# Substitutions in a minibinder against a DUF2262 domain-containing protein

Target, a DUF2262 domain-containing protein: MNNVIKDEIFGEIKNFETEVEWLGRKIGVNFDYGIERDWSEEKKVEEVKGAIEQFKIMYLNQKEWDEKIRDRIVEDLRWLAEDWFSSVDEEDIDGMIEILEKNSNSKFTEKEKEELKKQKVSKEVFKNGIYLEGVHITSDGDFTVYYYDDEVFFAGHGIDLMGNVSGEFSGEADIIG

Starting minibinder: SRKEQLKAAIDLFVATKEAVEEEARRLREQGEYEGAGERMIDRMRSDARAAFRQLLEEIVEAARQ

Folding the sequences together gives this model.
Amino acid sequence: MNNVIKDEIFGEIKNFETEVEWLGRKIGVNFDYGIERDWSEEKKVEEVKGAIEQFKIMYLNQKEWDEKIRDRIVEDLRWLAEDWFSSVDEEDIDGMIEILEKNSNSKFTEKEKEELKKQKVSKEVFKNGIYLEGVHITSDGDFTVYYYDDEVFFAGHGIDLMGNVSGEFSGEADIIG
Amino acid sequence: SRKEQLKAAIDLFVATKEAVEEEARRLREQGEYEGAGERMIDRMRSDARAAFRQLLEEIVEAARQ
Repeated sequence: MNNVIKDEIFGEIKNFETEVEWLGRKIGVNFDYGIERDWSEEKKVEEVKGAIEQFKIMYLNQKEWDEKIRDRIVEDLRWLAEDWFSSVDEEDIDGMIEILEKNSNSKFTEKEKEELKKQKVSKEVFKNGIYLEGVHITSDGDFTVYYYDDEVFFAGHGIDLMGNVSGEFSGEADIIG
Repeated sequence: SRKEQLKAAIDLFVATKEAVEEEARRLREQGEYEGAGERMIDRMRSDARAAFRQLLEEIVEAARQ
């Protein structure tokens, strides 16, 4: 038995991972059978199929999930993002504004640019300046989501947040990587 | 500088968190995570975050003075 699973929504899933489109952006998804269990390959595939079904809970409601996840990341990490941003060199700010506009697929107003040049980071600017890059999920519905911002807010580090598809997060969002 | 101090603190926290998560993975592989192992790892995560927050507060406060 090889590591290819066929799924009605995601097509061929090789090596327990795939790429999907999430709100217009391609992201990676890793489906996990759990390292701590001594399972046959057949059992591992069964567990991965369970993880795929759990991910569909998020994927089929991706706008609502993305909003909730971003709101939690804002609550937990905007303060750190602003502390870091307040320390960056003034000559780098215009380039960082361009990155944030790219990440949000929008243009800042002159008022928003004025605030960023004062090295302030509003909730909305931070929320829209990060993007989902990957998801790791297990058959019990436990997930980790990975967000990035292209080195604007966290000295080159990314963000993770853990939770369950039932709707609860299991801790605070944190910096990683 | 404050930028350099903040970067060093952030890098240290990330490295510490990665070490804690690596230990959690080893415990899971050995079947030792549930129960006491999980509680120990949760404490390590909490201690790392508290130390990081304290260090950041010191760096930010020093820059204001």

Every structure here, and every gain, loss or lack of change, is computed rather than measured.

## D11F

Problem: Binder D11, on helix 1, hydrogen-bonds to target H157. What happens with D11F?

Solution: Predicted affinity falls steeply, and no reliable binding pose emerges. Phenylalanine cannot make that hydrogen bond, and its bulk may also interfere. The starting design remains the current lead.

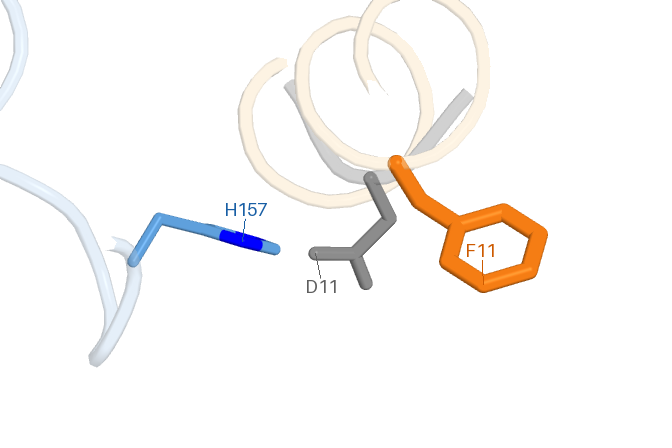
D11F beside target H157, with the old side chain gray, the new one orange and target residues blue. These views use one predicted model apiece and draw its polar contacts as dashes; the text goes by what most predictions agree on, which may be fewer bonds.

## K3T + R28K

Problem: Binder K3 rests against target W84 and S87 and forms a salt bridge with D89, while binder R28 has no lasting contact. How does K3T + R28K fare?

Solution: It scores far below the current lead and cannot be placed with confidence. Short, branched threonine may suit the helix and its packing poorly, but neither substitution is tested alone.

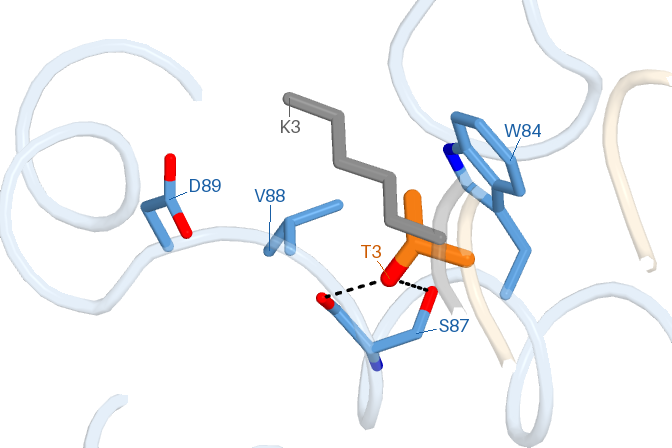
K3T near target W84, S87 and D89.

## K3I + D11Y

Problem: K3I + D11Y replaces the binder's charged partners for target D89 and H157. What follows?

Solution: A large predicted loss follows, with no dependable pose. Isoleucine cannot form the salt bridge and tyrosine may crowd target H157, so either could be responsible.

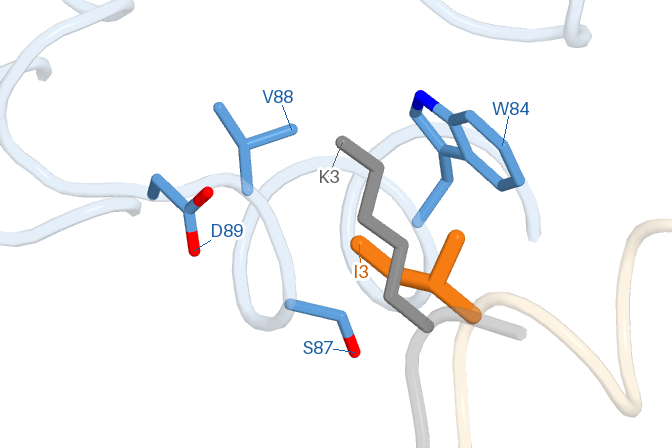
K3I near target W84, S87 and D89.

## F13I + E29D

Problem: Binder F13 touches target I175, and binder E29 touches target I35. What does shrinking both with F13I + E29D do?

Solution: The pair is predicted to be harmless, but the current lead stays. Binder I13 has no steady partner, and binder D29 makes a backbone hydrogen bond to target R37. Elsewhere, helix 2 loses its packing against target W79 and L80 but gains contacts with target I35 and D160. These shifts may roughly cancel.

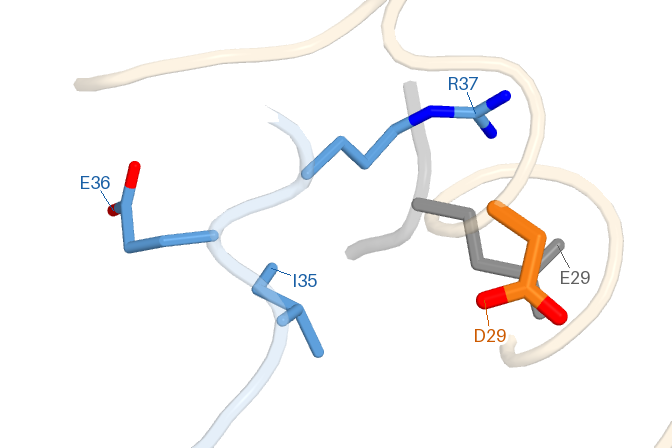
E29D beside target I35, E36 and R37.

## D11N + F52Y

Problem: Binder D11 bonds to target H157, and binder F52, on helix 2, lies against target L80. Where does D11N + F52Y rank?

Solution: It is a poorer predicted binder. Both contacts survive, but the pose shifts and binder K3 no longer rests on target W84 and S87. The missing charge or the added hydroxyl could be the cause.

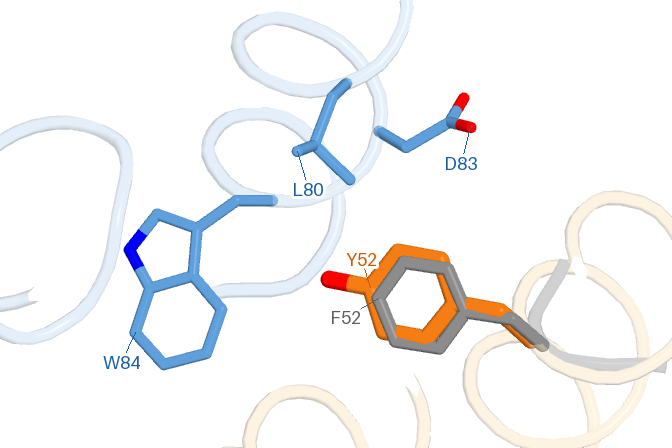
F52Y near target L80, D83 and W84, with the old binder laid onto the new pose.

## F13N + V14F

Problem: Binder F13 meets target I175, while binder V14 nestles among target H157, I175, I176 and G177. What comes of F13N + V14F?

Solution: Predicted affinity drops sharply, and the placement is uncertain. Phenylalanine may overfill the space valine occupies, though asparagine also removes nonpolar surface next door.

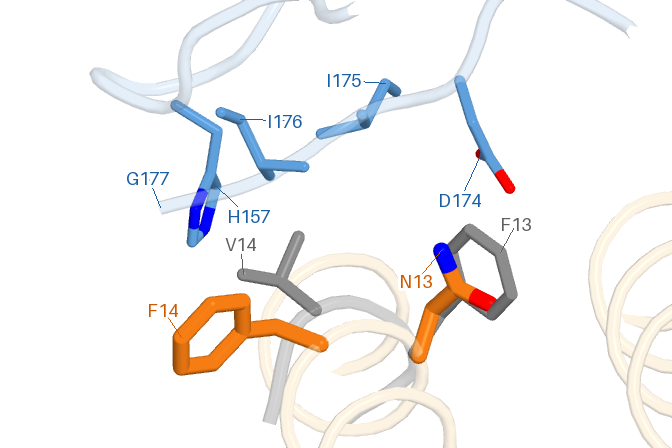
F13N + V14F among target H157, D174, I175, I176 and G177.

## L6W + D11Q

Problem: Binder L6 leans on target W84, and binder D11 pairs with target H157. What if both grow, as in L6W + D11Q?

Solution: This candidate scores far below the current lead and has no convincing pose. Either larger side chain might disturb how helix 1 sits.

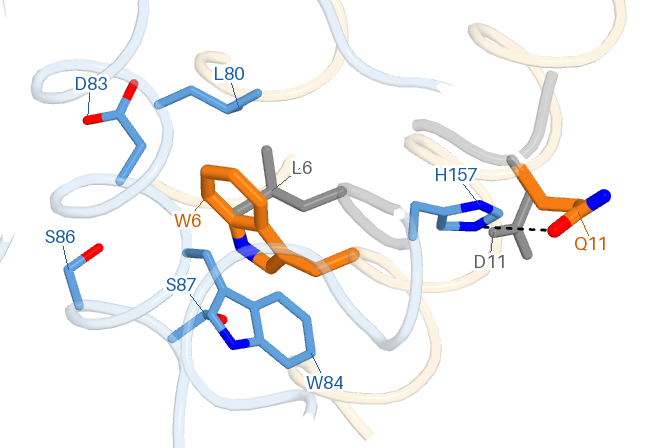
L6W + D11Q near target L80, W84 and H157.

## I10Y + R49Y

Problem: Binder I10 contacts target L80, A155, H157 and I175. On helix 2, binder R49 forms salt bridges with target E172 and D174. How does I10Y + R49Y compare?

Solution: It is predicted to be very harmful. Binder Y10 packs broadly and hydrogen-bonds to the backbone of target L80, but binder Y49 only grazes target W79 and E172. Losing the salt bridges plausibly outweighs the new contacts, although the two effects are not separated.

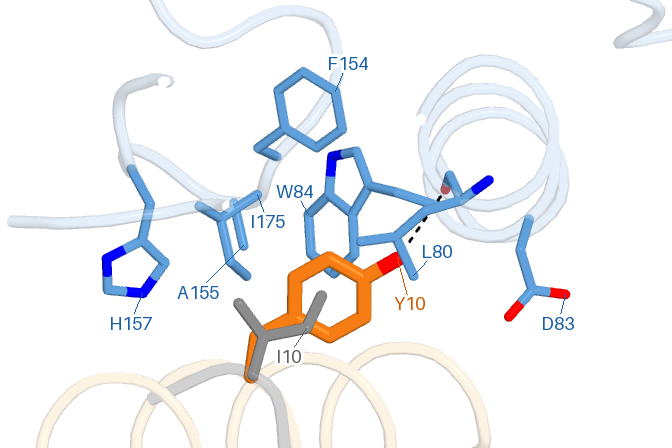
I10Y among target L80, W84, F154, A155 and I175.

## K3Q

Problem: Binder K3 combines packing on target W84 and S87 with a salt bridge to D89. What does the uncharged K3Q do?

Solution: Predicted affinity is about level, and the current lead is kept. Glutamine preserves the packing without the salt bridge, which suggests that the charge is dispensable.

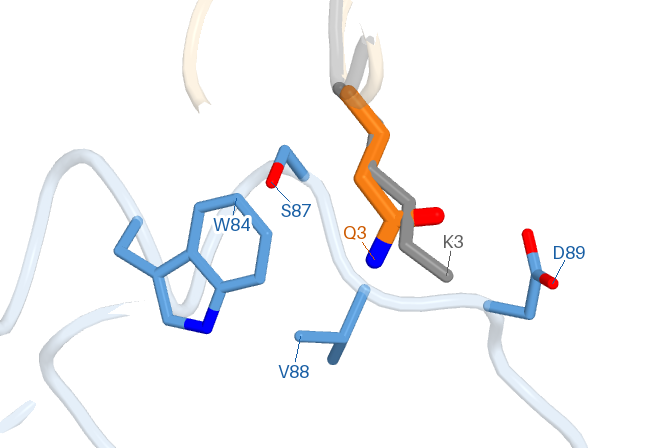
K3Q near target W84, S87 and D89.

## D11Y + E29L

Problem: Binder D11 bonds to target H157, and binder E29 lies on target I35. What is the effect of D11Y + E29L?

Solution: The predicted loss is large, and no pose is trustworthy. Every candidate with a ring at binder position 11 has fared this way, so tyrosine is the likelier cause, though E29L is not cleared.

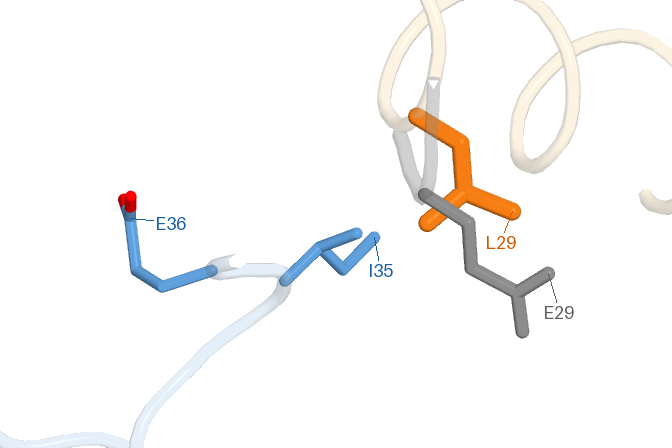
E29L beside target I35 and E36.

## R2M

Problem: At the start of helix 1, binder R2 hydrogen-bonds to the side chain and backbone of target S86. What does R2M bring?

Solution: It brings a predicted gain and becomes the current lead. Binder M2 gives up those bonds and settles against target S87. Simple packing may be worth more here than hydrogen bonds that compete with water.

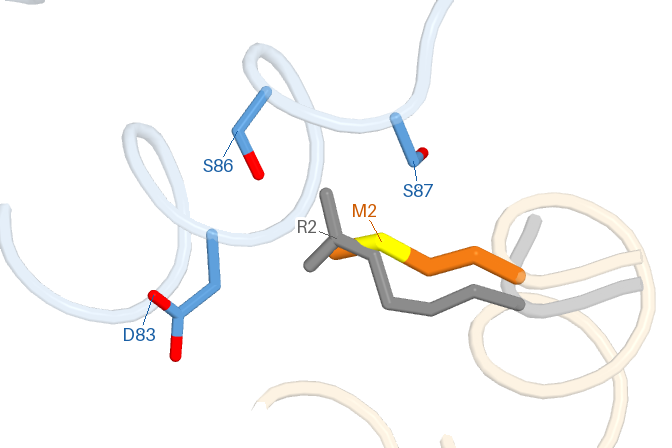
R2M beside target D83, S86 and S87.

## L6P + R49V

Problem: Binder L6 touches target W84, and binder R49 pairs with target E172 and D174. With M2 in place, how does L6P + R49V do?

Solution: It is a far poorer predicted binder, with no reliable placement. Proline probably distorts helix 1, and valine cannot form salt bridges. Either might suffice.

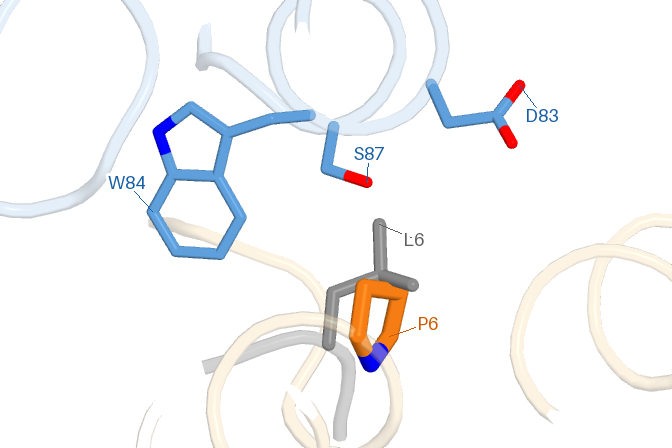
L6P near target D83, W84 and S87.

## L6W

Problem: Binder L6 packs against target W84. What happens with L6W alone?

Solution: Predicted affinity falls a long way, and the pose is unresolved. Tryptophan needs no second substitution to do this, probably because it is too large for the space.

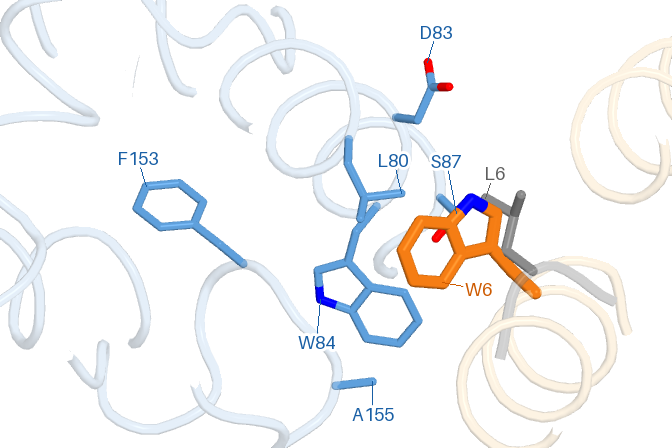
L6W among target L80, W84, S87 and F153.

## K7L

Problem: Binder K7 also lies along target W84. How does the nonpolar K7L compare?

Solution: It scores far below the current lead, without a credible pose. Lysine can lay its long chain and positive charge against an aromatic ring, an arrangement that branched leucine may be unable to copy.

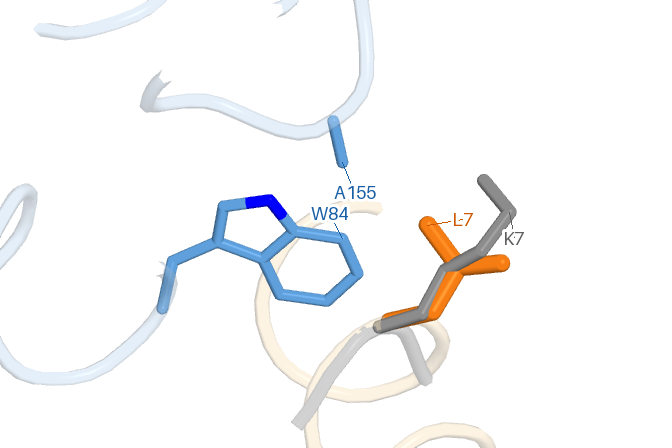
K7L beside target W84 and A155.

## K7E + E18L

Problem: Binder K7 rests on target W84, and in the current lead binder E18 only brushes target G177. What about K7E + E18L?

Solution: The pair is predicted to be very harmful, and no clear pose forms. Together with K7L, this hints at a preference for lysine at binder position 7, though E18L may contribute.

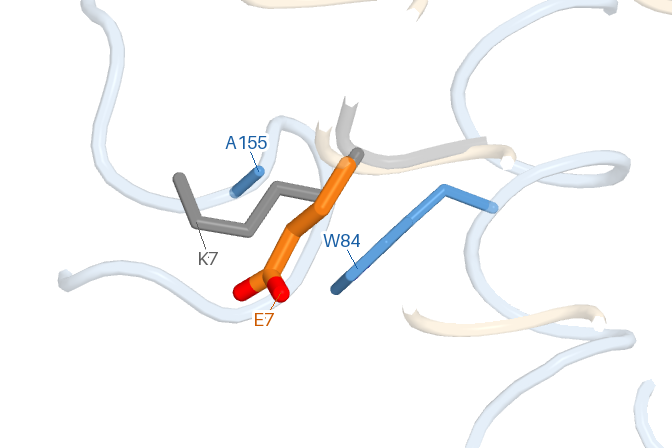
K7E beside target W84 and A155.

## I10M + K17R

Problem: In the current lead, binder I10 touches target L80, A155 and H157, and binder K17 touches target D174. Where does I10M + K17R land?

Solution: It scores above the current lead, and both substitutions carry forward. Binder M10 contacts target L80, W84, F154 and I175, binder R17 forms a salt bridge with target D160, and binder F52 reaches target I175. Flexible methionine may fit this nonpolar patch better, but arginine could also account for the gain.

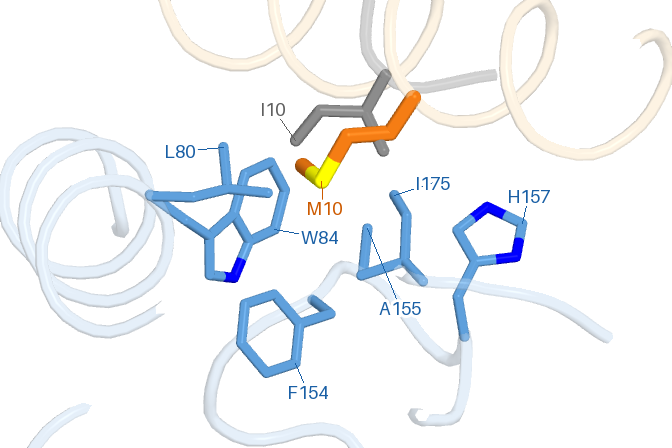
I10M among target L80, W84, F154 and I175.

## K3R

Problem: Binder K3 still engages target W84, S87 and D89. What does K3R change?

Solution: The predicted effect is neutral, so lysine stays. Arginine repeats the same contacts, and binder V60 now touches target D83. As with K3Q, a long polar side chain seems to be enough.

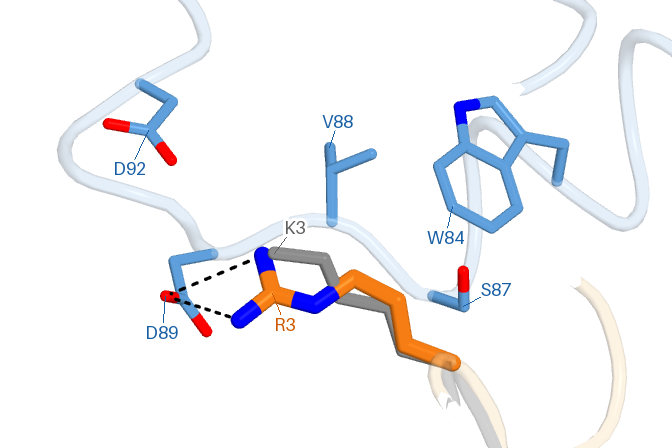
K3R near target W84, S87, D89 and D92.

## F13Y + R49K

Problem: Binder F13 now lies against target D174 and I175, while binder R49 packs against target E172 and forms salt bridges with it and D174. What results from F13Y + R49K?

Solution: Predicted affinity rises, and this candidate becomes the current lead. Binder Y13 keeps the packing and adds a hydrogen bond to target D174, while binder K49 retains the salt bridges. Binder K7 picks up target A155, and binder F52 lets go of target I175. The new hydroxyl is a plausible reason, but neither substitution is isolated.

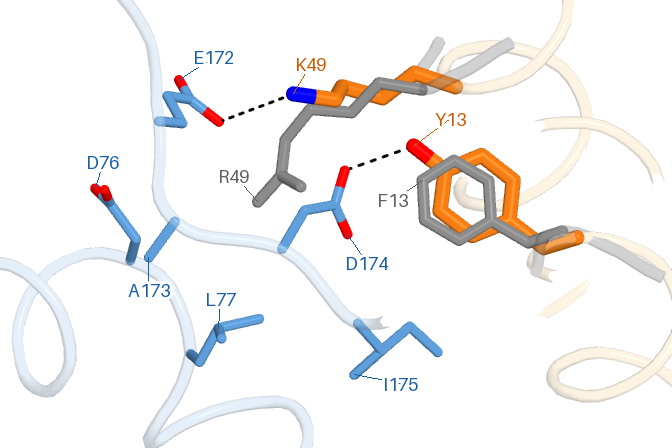
F13Y + R49K near target E172, D174 and I175.

## R2M + I10M + F13Y + K17R + R49K

The best design overall carries these substitutions and is a far better predicted binder than the start.

Its sequence: SMKEQLKAAMDLYVATREAVEEEARRLREQGEYEGAGERMIDRMRSDAKAAFRQLLEEIVEAARQ

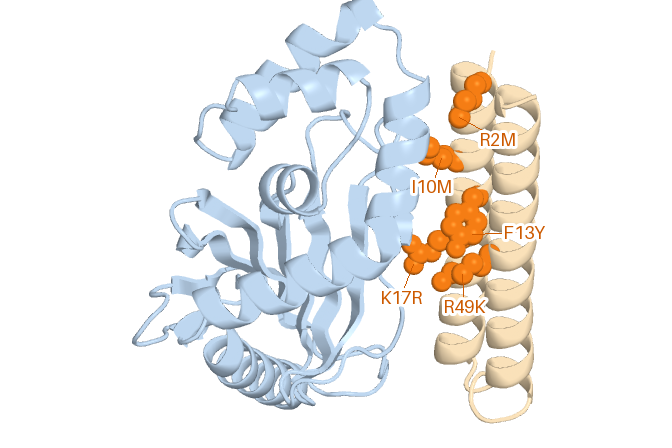
The whole final complex, with the target pale blue, the binder pale orange and side chains that differ from the start as orange spheres.

## What this target wants from a binder

The predictions favor a closely fitted helix 1. Binder L6, K7 and M10 gather around target W84, with M10 extending to target L80, F154 and I175. Beside target H157, the favored binder residues are a short acidic D11 and a compact V14. Methionine is preferred to arginine at binder position 2, while position 3 accepts lysine, glutamine or arginine.

Around that core, the predictions favor partners for the target's acids: binder R17 for target D160, binder Y13 for target D174, and a positive residue at binder position 49 for target E172 and D174. These preferences rest on paired substitutions.

The clearest things to avoid are aromatic bulk at binder positions 6 and 11 and the loss of K7. Paired candidates also caution against a ring at position 14, proline within helix 1 and an uncharged position 49.